A nanobody against a Sphingomonas YCII-related domain-containing protein

Target sequence: MRNYFCKYIPPRPDFMDTLTAEEAGLLMDQRAWQSDLFSRNVIVACGPVLDPTGSYGMAIYSIPESHDIAAITVLDPMVQAKIGHYEHFPLLELTACSGSHAAI

Starting nanobody sequence: QVQLVESGGGLVQPGGSLRLSCVDSRSILSTYDSNWYRQAPGKERELVAALSDKGRAGYADSVKGRFTISRDNAKNTVYLQMRDLKPEDTAVYYCNLINIEKLGDNPWGQGTQVTVSS

A model of the two together, with the target as the first chain:
């Protein structure tokens, strides 16, 4: 297994404040897609990151080492609609507790 | 052992269409993600299209709107419908099946050549 830190980078800095109806629908579909991957232990943690230089969505993936992370993130409905893009970074190490934030 | 057999490649003029097929002899298609990759001479292999086991499709930007990935589980076949072909689409095309959740058999086909030239 290999872990990846993946950033979903929105198309503009004020994306969440300026959503169109289409974009809001795509965000709901993105959340459903991520939720499925989370329930399957493919995504081990995810959430929005508030960064003053540009907010983004993060997700940590755990996948077989032979699998191409781009073949997963290309399925994001935002990417399919040409809205935003991904950056992928292999993690050198991952240390996490056994519970998710929802269990807190 | 899983065997994948690609077909449908060939020589086509710019603007033409081809449909690639990838037949899975072991009938594992319904539980795997299906992918198409291509490799042009002197270049690294690149992802073209992906289809999740739940039917979500994704495409490289260079082929969006021109290529469609699909599958027919009853025929154990993954398809890549290519339209409006361009010289830059010239490559060997490979299909690949991946179980997203576990280490296991990651079968590849042997490839089918697509050549777009006048």
């Amino acid at each position: 297994m290999r872990n990846y830190f993946c950033k979903y980078i929105p198309p503009r800095p004020d994306f969440m404040d300026t959503l169109t109806a289409e974009e809001a629908g795509l965000l709901m579909d993105q959340r459903a897609w991520q939720s499925d991957l989370f329930s399957r232990n493919v995504i081990v943690a995810c959430g929005p990151v508030l960064d003053p230089t540009g907010s983004y969505g993060m997700a940590i993936y755990s996948i077989p080492e032979s699998h191409d992370i781009a073949a997963i993130t290309v399925l994001d409905p935002m990417v399919q609609a040409k809205i935003g893009h991904y950056e992928h970074f292999p993690l050198l190490e991952l240390t996490a507790c056994s519970g998710s934030h929802a269990a807190i | 052992q899983v065997q994948l057999v690609e077909s449908g490649g060939g020589l086509v003029q710019p603007g033409g269409s081809l449909r690639l097929s990838c037949v899975d002899s072991r009938s594992i298609l319904s539980t795997y993600d299906s992918n198409w990759y291509r490799q042009a001479p002197g270049k690294e292999r690149e992802l073209v299209a992906a289809l999740s086991d739940k039917g979500r499709a994704g495409y490289a930007d260079s082929v969006k709107g021109r290529f469609t990935i699909s599958r027919d589980n009853a025929k154990n076949t993954v398809y890549l419908q290519m339209r409006d072909l361009k010289p830059e689409d010239t490559a060997v095309y490979y299909c690949n099946l991946i179980n997203i959740e576990k280490l296991g058999d990651n079968p590849w086909g042997q490839g089918t050549q697509v050549t777009v030239s006048s």

The site comprised target helical residues from D29 to R40 and from A70 to Q80, with loop residues including V42, P64, S66, H67 and D68. The nanobody's CDR2 faced the charged D29, D36 and R40, its framework L47 rested on A71 and V74, and its CDR3 reached from R40 to the loops. Numbering is sequential along each chain. All structures and changes in binding were computed, and none was measured.

1. The first mutant combined L29I, A57T, I98T and E101Y, and was predicted to bind more weakly than the starting design. In CDR3, Y101 replaced a salt bridge to target R40 with a hydrogen bond, while T98 still lay against H67. In CDR2, T57 lost the backbone hydrogen bond to target Q80, and binder position 29 made no steady contact either way. The lost charge pair may have mattered, but no edit was isolated.

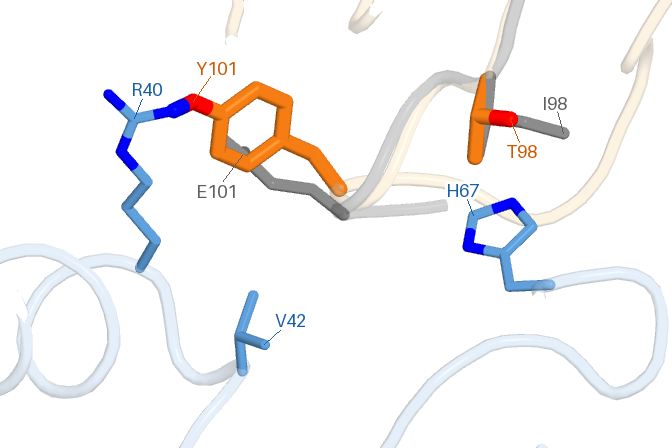
E101Y and I98T beside target R40, V42 and H67, with old side chains gray, new ones orange and target residues blue. Each close-up shows one of several predicted models, with close polar atoms joined by dashes; some don't hold up in repeat predictions, and the text doesn't count them.

2. For D33N, A57T, I98W and I100L together, the predicted verdict was an improved binder. The large W98 ring covered target I72 as well as H67, and L100 touched R40 and V42 where isoleucine had touched V42 and I72. Binder N33 still only grazed L75, and T57 kept the backbone bond to Q80. Greater nonpolar burial was a plausible cause, though the credit belonged to the group. All four edits were carried forward in the best design so far.

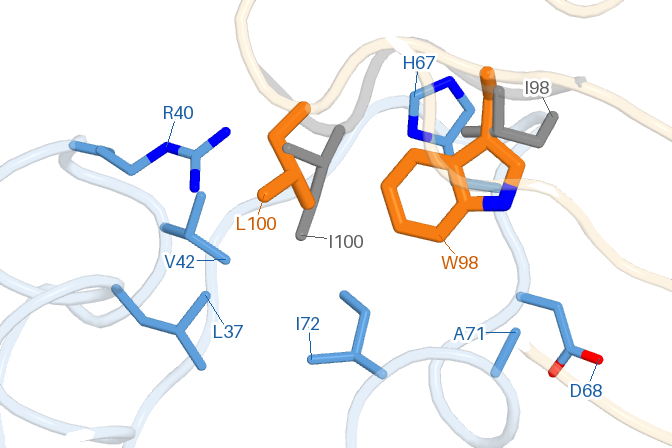
I100L and I98W among target R40, V42, H67, A71 and I72.

3. Placed in the best design so far, S52V appeared highly unfavorable to predicted binding. This CDR2 serine had only brushed target L75, and the mutant had no reliable bound arrangement. A branched, nonpolar side chain may have disturbed the loop, but the contacts did not explain the loss.

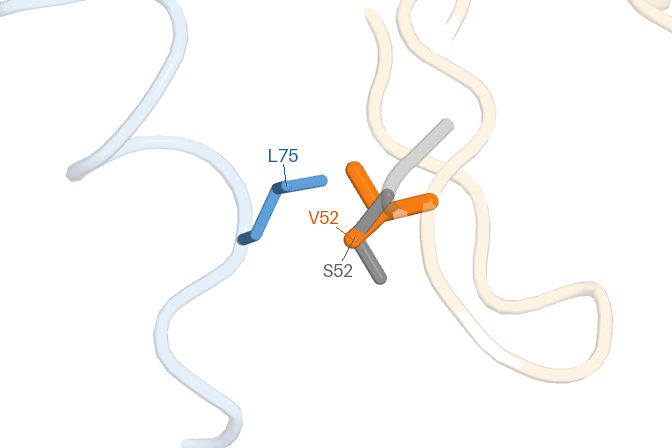
S52V near target L75.

4. The L103I mutant was predicted to bind about as strongly as the best design so far. Both isomers lay against target M1 and P64, suggesting that this CDR3 position was indifferent to where the side chain branched. The edit was not kept.

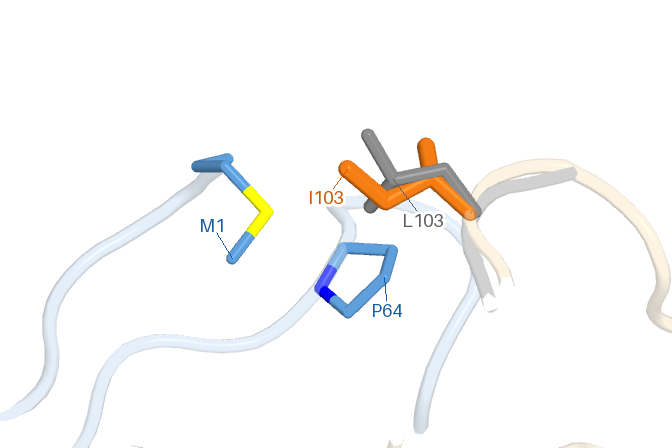
L103I beside target M1 and P64.

5. For L103D, the computed verdict was a better binder. Aspartate kept the contact with target P64 and gave up M1. Nearby, binder L100 shifted from R40 to I72, E101 again lay against R40, and N106 lost its packing on H67. D103 formed no salt bridge, so the gain may have come from a resettled CDR3 or from placing a polar group near solvent. This mutant became the best design so far.

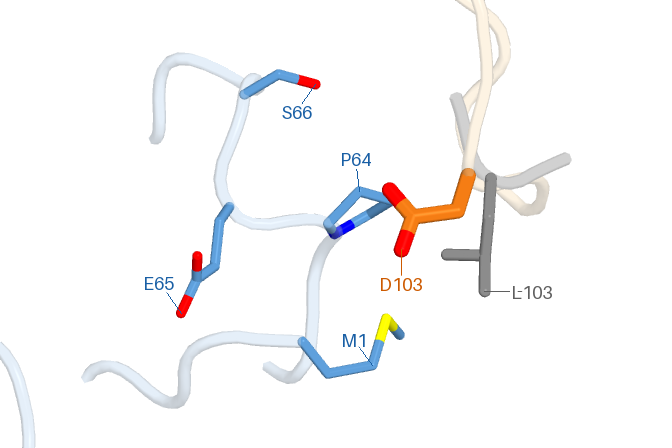
L103D with target M1, P64, E65 and S66.

6. R56Y seemed inconsequential for predicted binding. The CDR2 arginine had paired with target D29 and leaned on W33, whereas tyrosine lay against W33 and L75. Binder K54 also lost both its salt bridge to D36 and its unfavorable proximity to R40. Aromatic packing apparently compensated for the lost charge pairs, but the edit was not adopted.

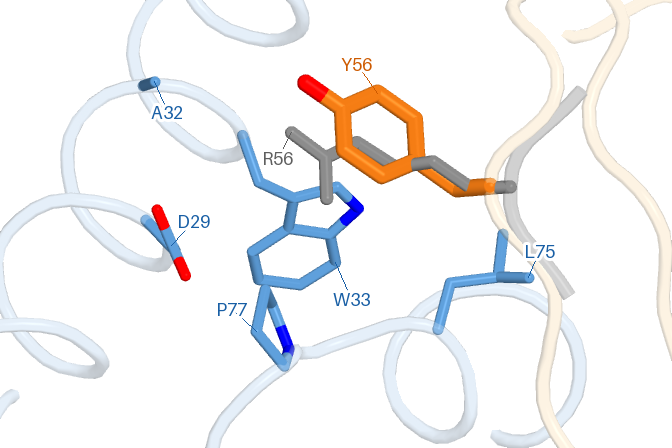
R56Y among target D29, W33 and L75.

7. The D53Y mutant was predicted to bind far more weakly than the best design so far. The CDR2 aspartate had formed a salt bridge with target R40. Tyrosine still hydrogen-bonded to that arginine and lay against it, yet was a poor substitute. This single edit suggested that the position needed negative charge, a compact side chain, or both.

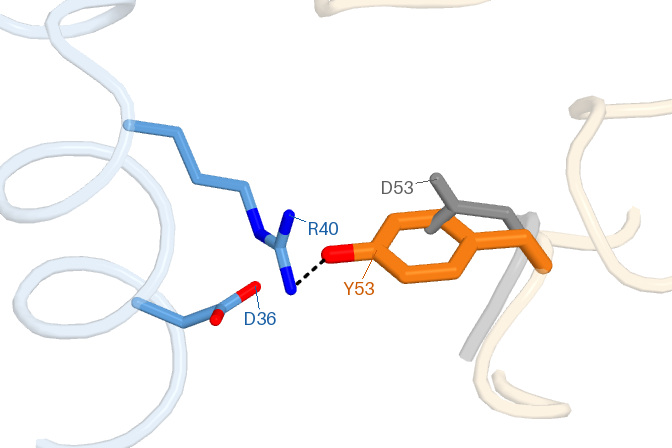
D53Y beside target D36 and R40.

8. For L29I alone, the predicted verdict was an equivalent binder. Neither side chain at this CDR1 position touched the target steadily, although binder E101 lost its packing against R40. The edit was left out, and was unlikely to have caused the first mutant's decline by itself.

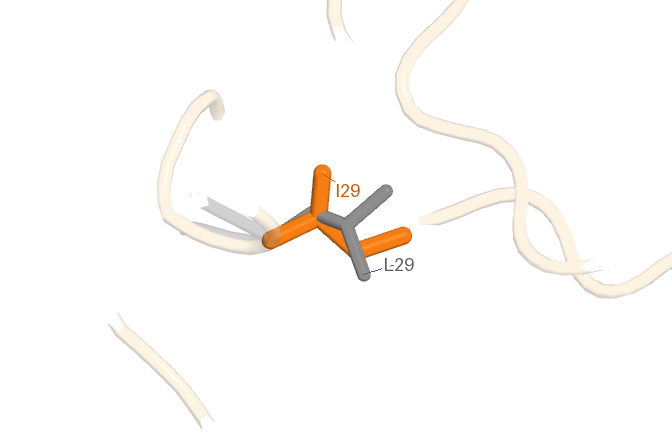
L29I, with no target residue near enough to be drawn.

9. Together, K54H, R56Y, G58F and L100G appeared very damaging to predicted binding, and no dependable complex was modelled. Glycine removed the CDR3 side chain that had covered target V42 and I72, and histidine replaced the lysine paired with D36. Phenylalanine added bulk where binder G58 had skimmed V74, L75 and Q80. R56Y had been tolerated alone, so suspicion fell on the other edits or their combination.

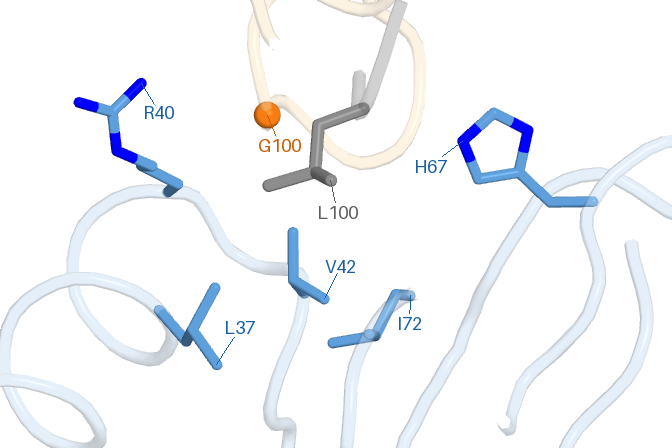
L100G with target R40, V42, H67 and I72.

10. A mutant carrying K54D, N99R, L100I and N106S was expected to bind much more weakly than the best design so far. Binder D54 set a negative charge beside target D36, turning an attraction into a likely repulsion. S106 lost the hydrogen bonds to S66 and H67, and R56 lost its pairing with D29. A new backbone bond from R99 to H67 and the packing of I100 on R40 and V42 evidently did not make up the difference.

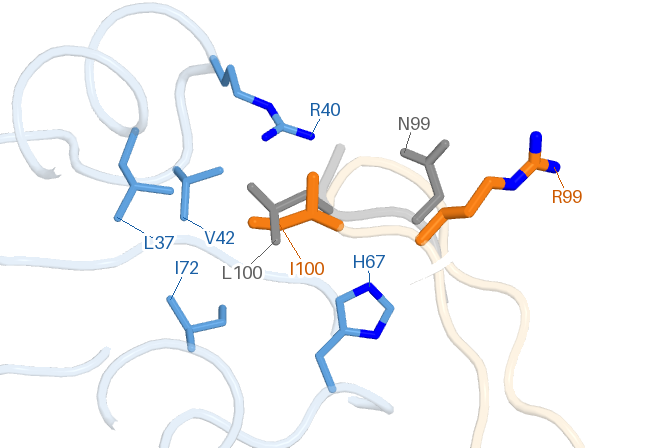
L100I and N99R near target R40, V42 and H67.

11. For R56K, G58Q, L100I and G104F, the computed verdict was a severely impaired binder, with no trustworthy placement on the target. The edits at binder positions 56 and 100 were conservative, while the others replaced glycines that had made little or no contact. Crowding or lost backbone freedom was conceivable, but there were no new contacts to confirm either.

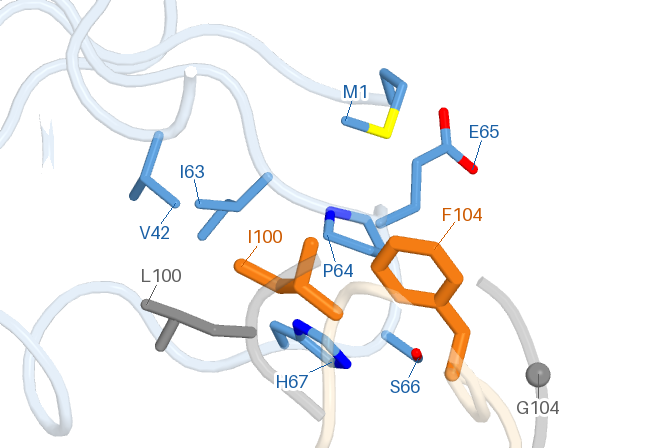
L100I and G104F, laid onto the earlier design's pose, near target V42, P64, S66 and H67.

12. A50V seemed to make little difference to predicted binding. This CDR2 alanine had touched only target L75, whereas valine also reached A71 and V74, and binder K64 gained a hydrogen bond to the Q80 backbone. The nonpolar patch accepted the larger side chain without rewarding it, and alanine was retained.

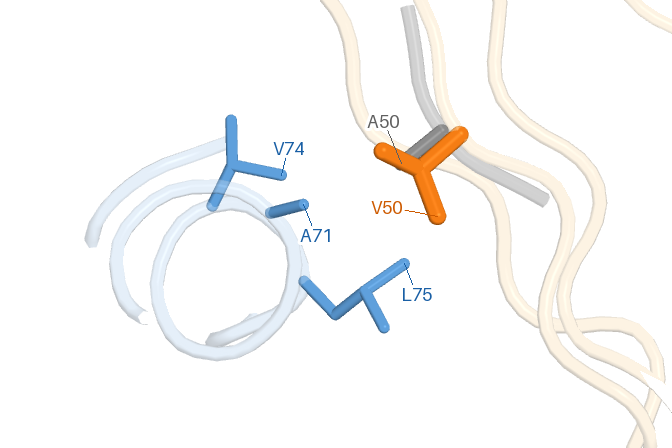
A50V against target A71, V74 and L75.

13. The mutant with N35T, D53R, R56K and T57F was predicted to bind far less strongly than the best design so far. Binder R53 faced target R40 with a like charge, and E101 lost its own salt bridge to that arginine. K56 kept W33 but not D29. F57 lay against Q80, while the backbone bond from binder Y59 to Q80 disappeared, and T35 remained marginal. Charge reversal was a likely contributor, consistent with D53Y.

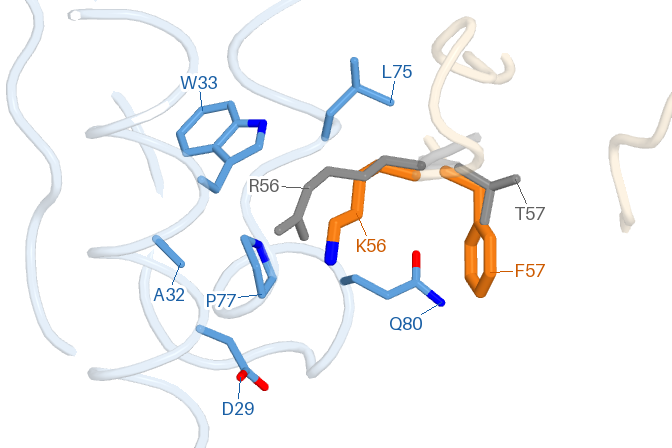
R56K and T57F with target D29, W33, L75 and Q80.

14. For A50V, R56N, E101L and N106S, the predicted verdict was an impaired binder. V50 again spread over target A71, V74 and L75, but N56 held neither D29 nor W33. L101 exchanged the R40 salt bridge for contact with V42, and S106 let go of S66 and H67. Since A50V alone had been neutral, the other losses probably shared responsibility.

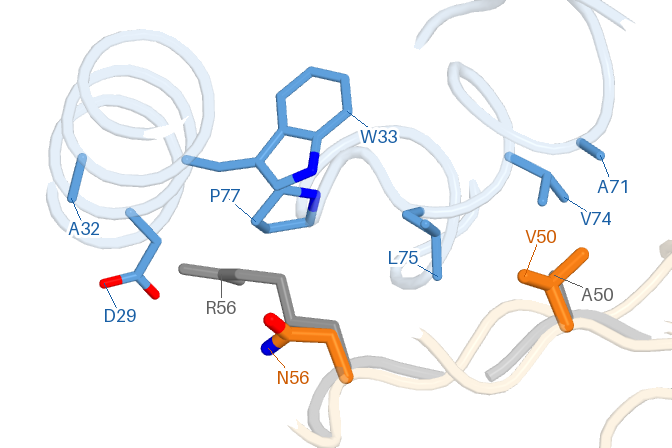
A50V and R56N with target D29, W33, A71, V74 and L75.

15. Y59L appeared neutral for predicted binding. This CDR2 residue hydrogen-bonded to target Q80 through its backbone, which leucine supplied as readily as tyrosine. The ring thus seemed dispensable, though the edit was not kept.

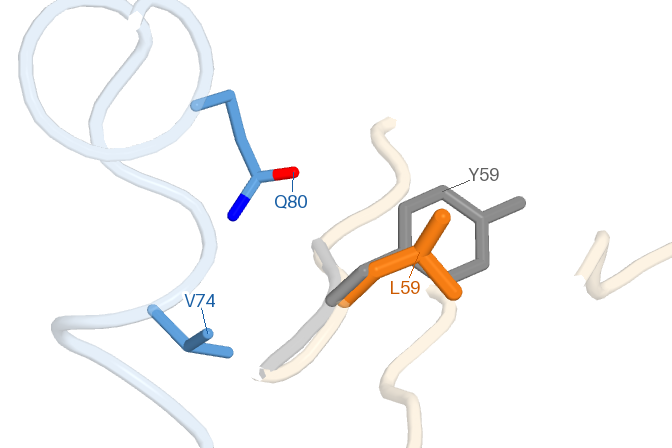
Y59L near target V74 and Q80.

16. The L100I mutant was computed to bind about as well as the best design so far. Isoleucine covered target V42 and I72 just as leucine had, and binder D103 gained a hydrogen bond to S66. Leucine stayed, but this exchange alone was unlikely to explain the losses in mutants 10 and 11.

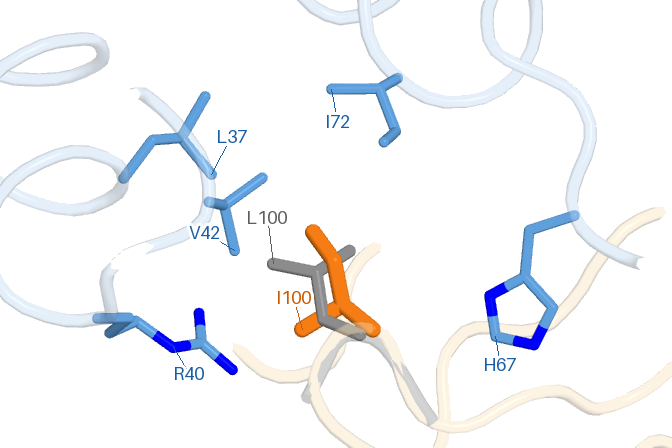
L100I among target R40, V42, H67 and I72.

17. For T57A, W98F, E101Y and D103L, the predicted verdict was a greatly weakened binder. The smaller F98 ring kept target H67 and A71 but lost I72, and Y101 again traded the R40 salt bridge for a hydrogen bond. L103 made no steady contact, A57 remained peripheral, and binder R56 lost D29. Undoing the beneficial L103D probably contributed, though the individual costs could not be separated.

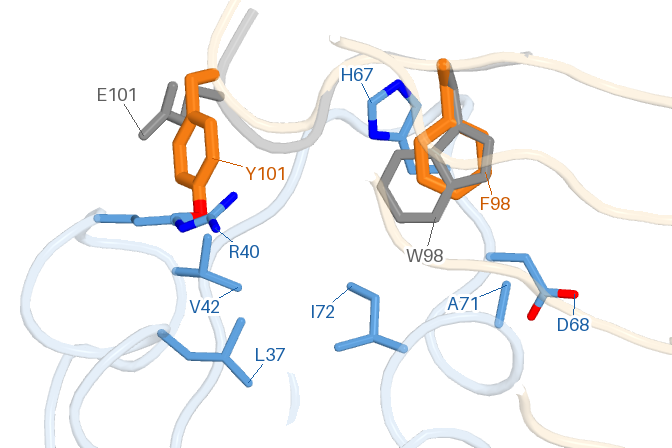
W98F and E101Y with target R40, H67, A71 and I72.

The best design overall was mutant 5, carrying D33N, A57T, I98W, I100L and L103D. It was predicted to bind better than the start, and its interface was modelled with moderate confidence.

Final nanobody sequence: QVQLVESGGGLVQPGGSLRLSCVDSRSILSTYNSNWYRQAPGKERELVAALSDKGRTGYADSVKGRFTISRDNAKNTVYLQMRDLKPEDTAVYYCNLWNLEKDGDNPWGQGTQVTVSS

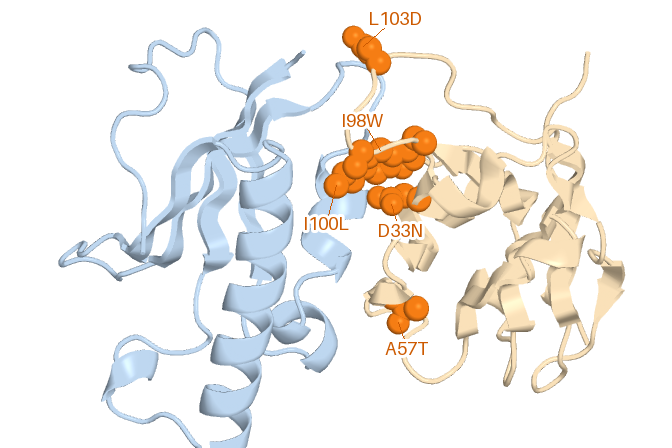
The final complex, with the target pale blue, the binder pale orange and side chains differing from the start as orange spheres.

The predictions favored acidic binder residues around target R40. The case was clearest for D53; E101 was replaced only alongside other edits, although every such mutant fared worse. They also favored nonpolar cover for target V42, H67, A71 and I72, supplied by tryptophan at binder position 98, never tested alone, and leucine or isoleucine at 100. Aspartate was preferred to either of those aliphatic residues at 103, beside target P64.

Binder position 56 accepted arginine or tyrosine against target W33, position 50 accepted alanine or valine against L75, and position 59 appeared to act through its backbone. The favored design also kept K54 opposite target D36, N106 bonded to S66 and H67, and framework Y37, L47 and K64 against D68, A71/V74 and V79/K82, respectively. The predictions argued against valine at binder position 52 and tyrosine at 53 and, less directly, against like charges facing target D36 or R40, a stripped side chain at binder position 100, and bulky replacements for binder G58 and G104.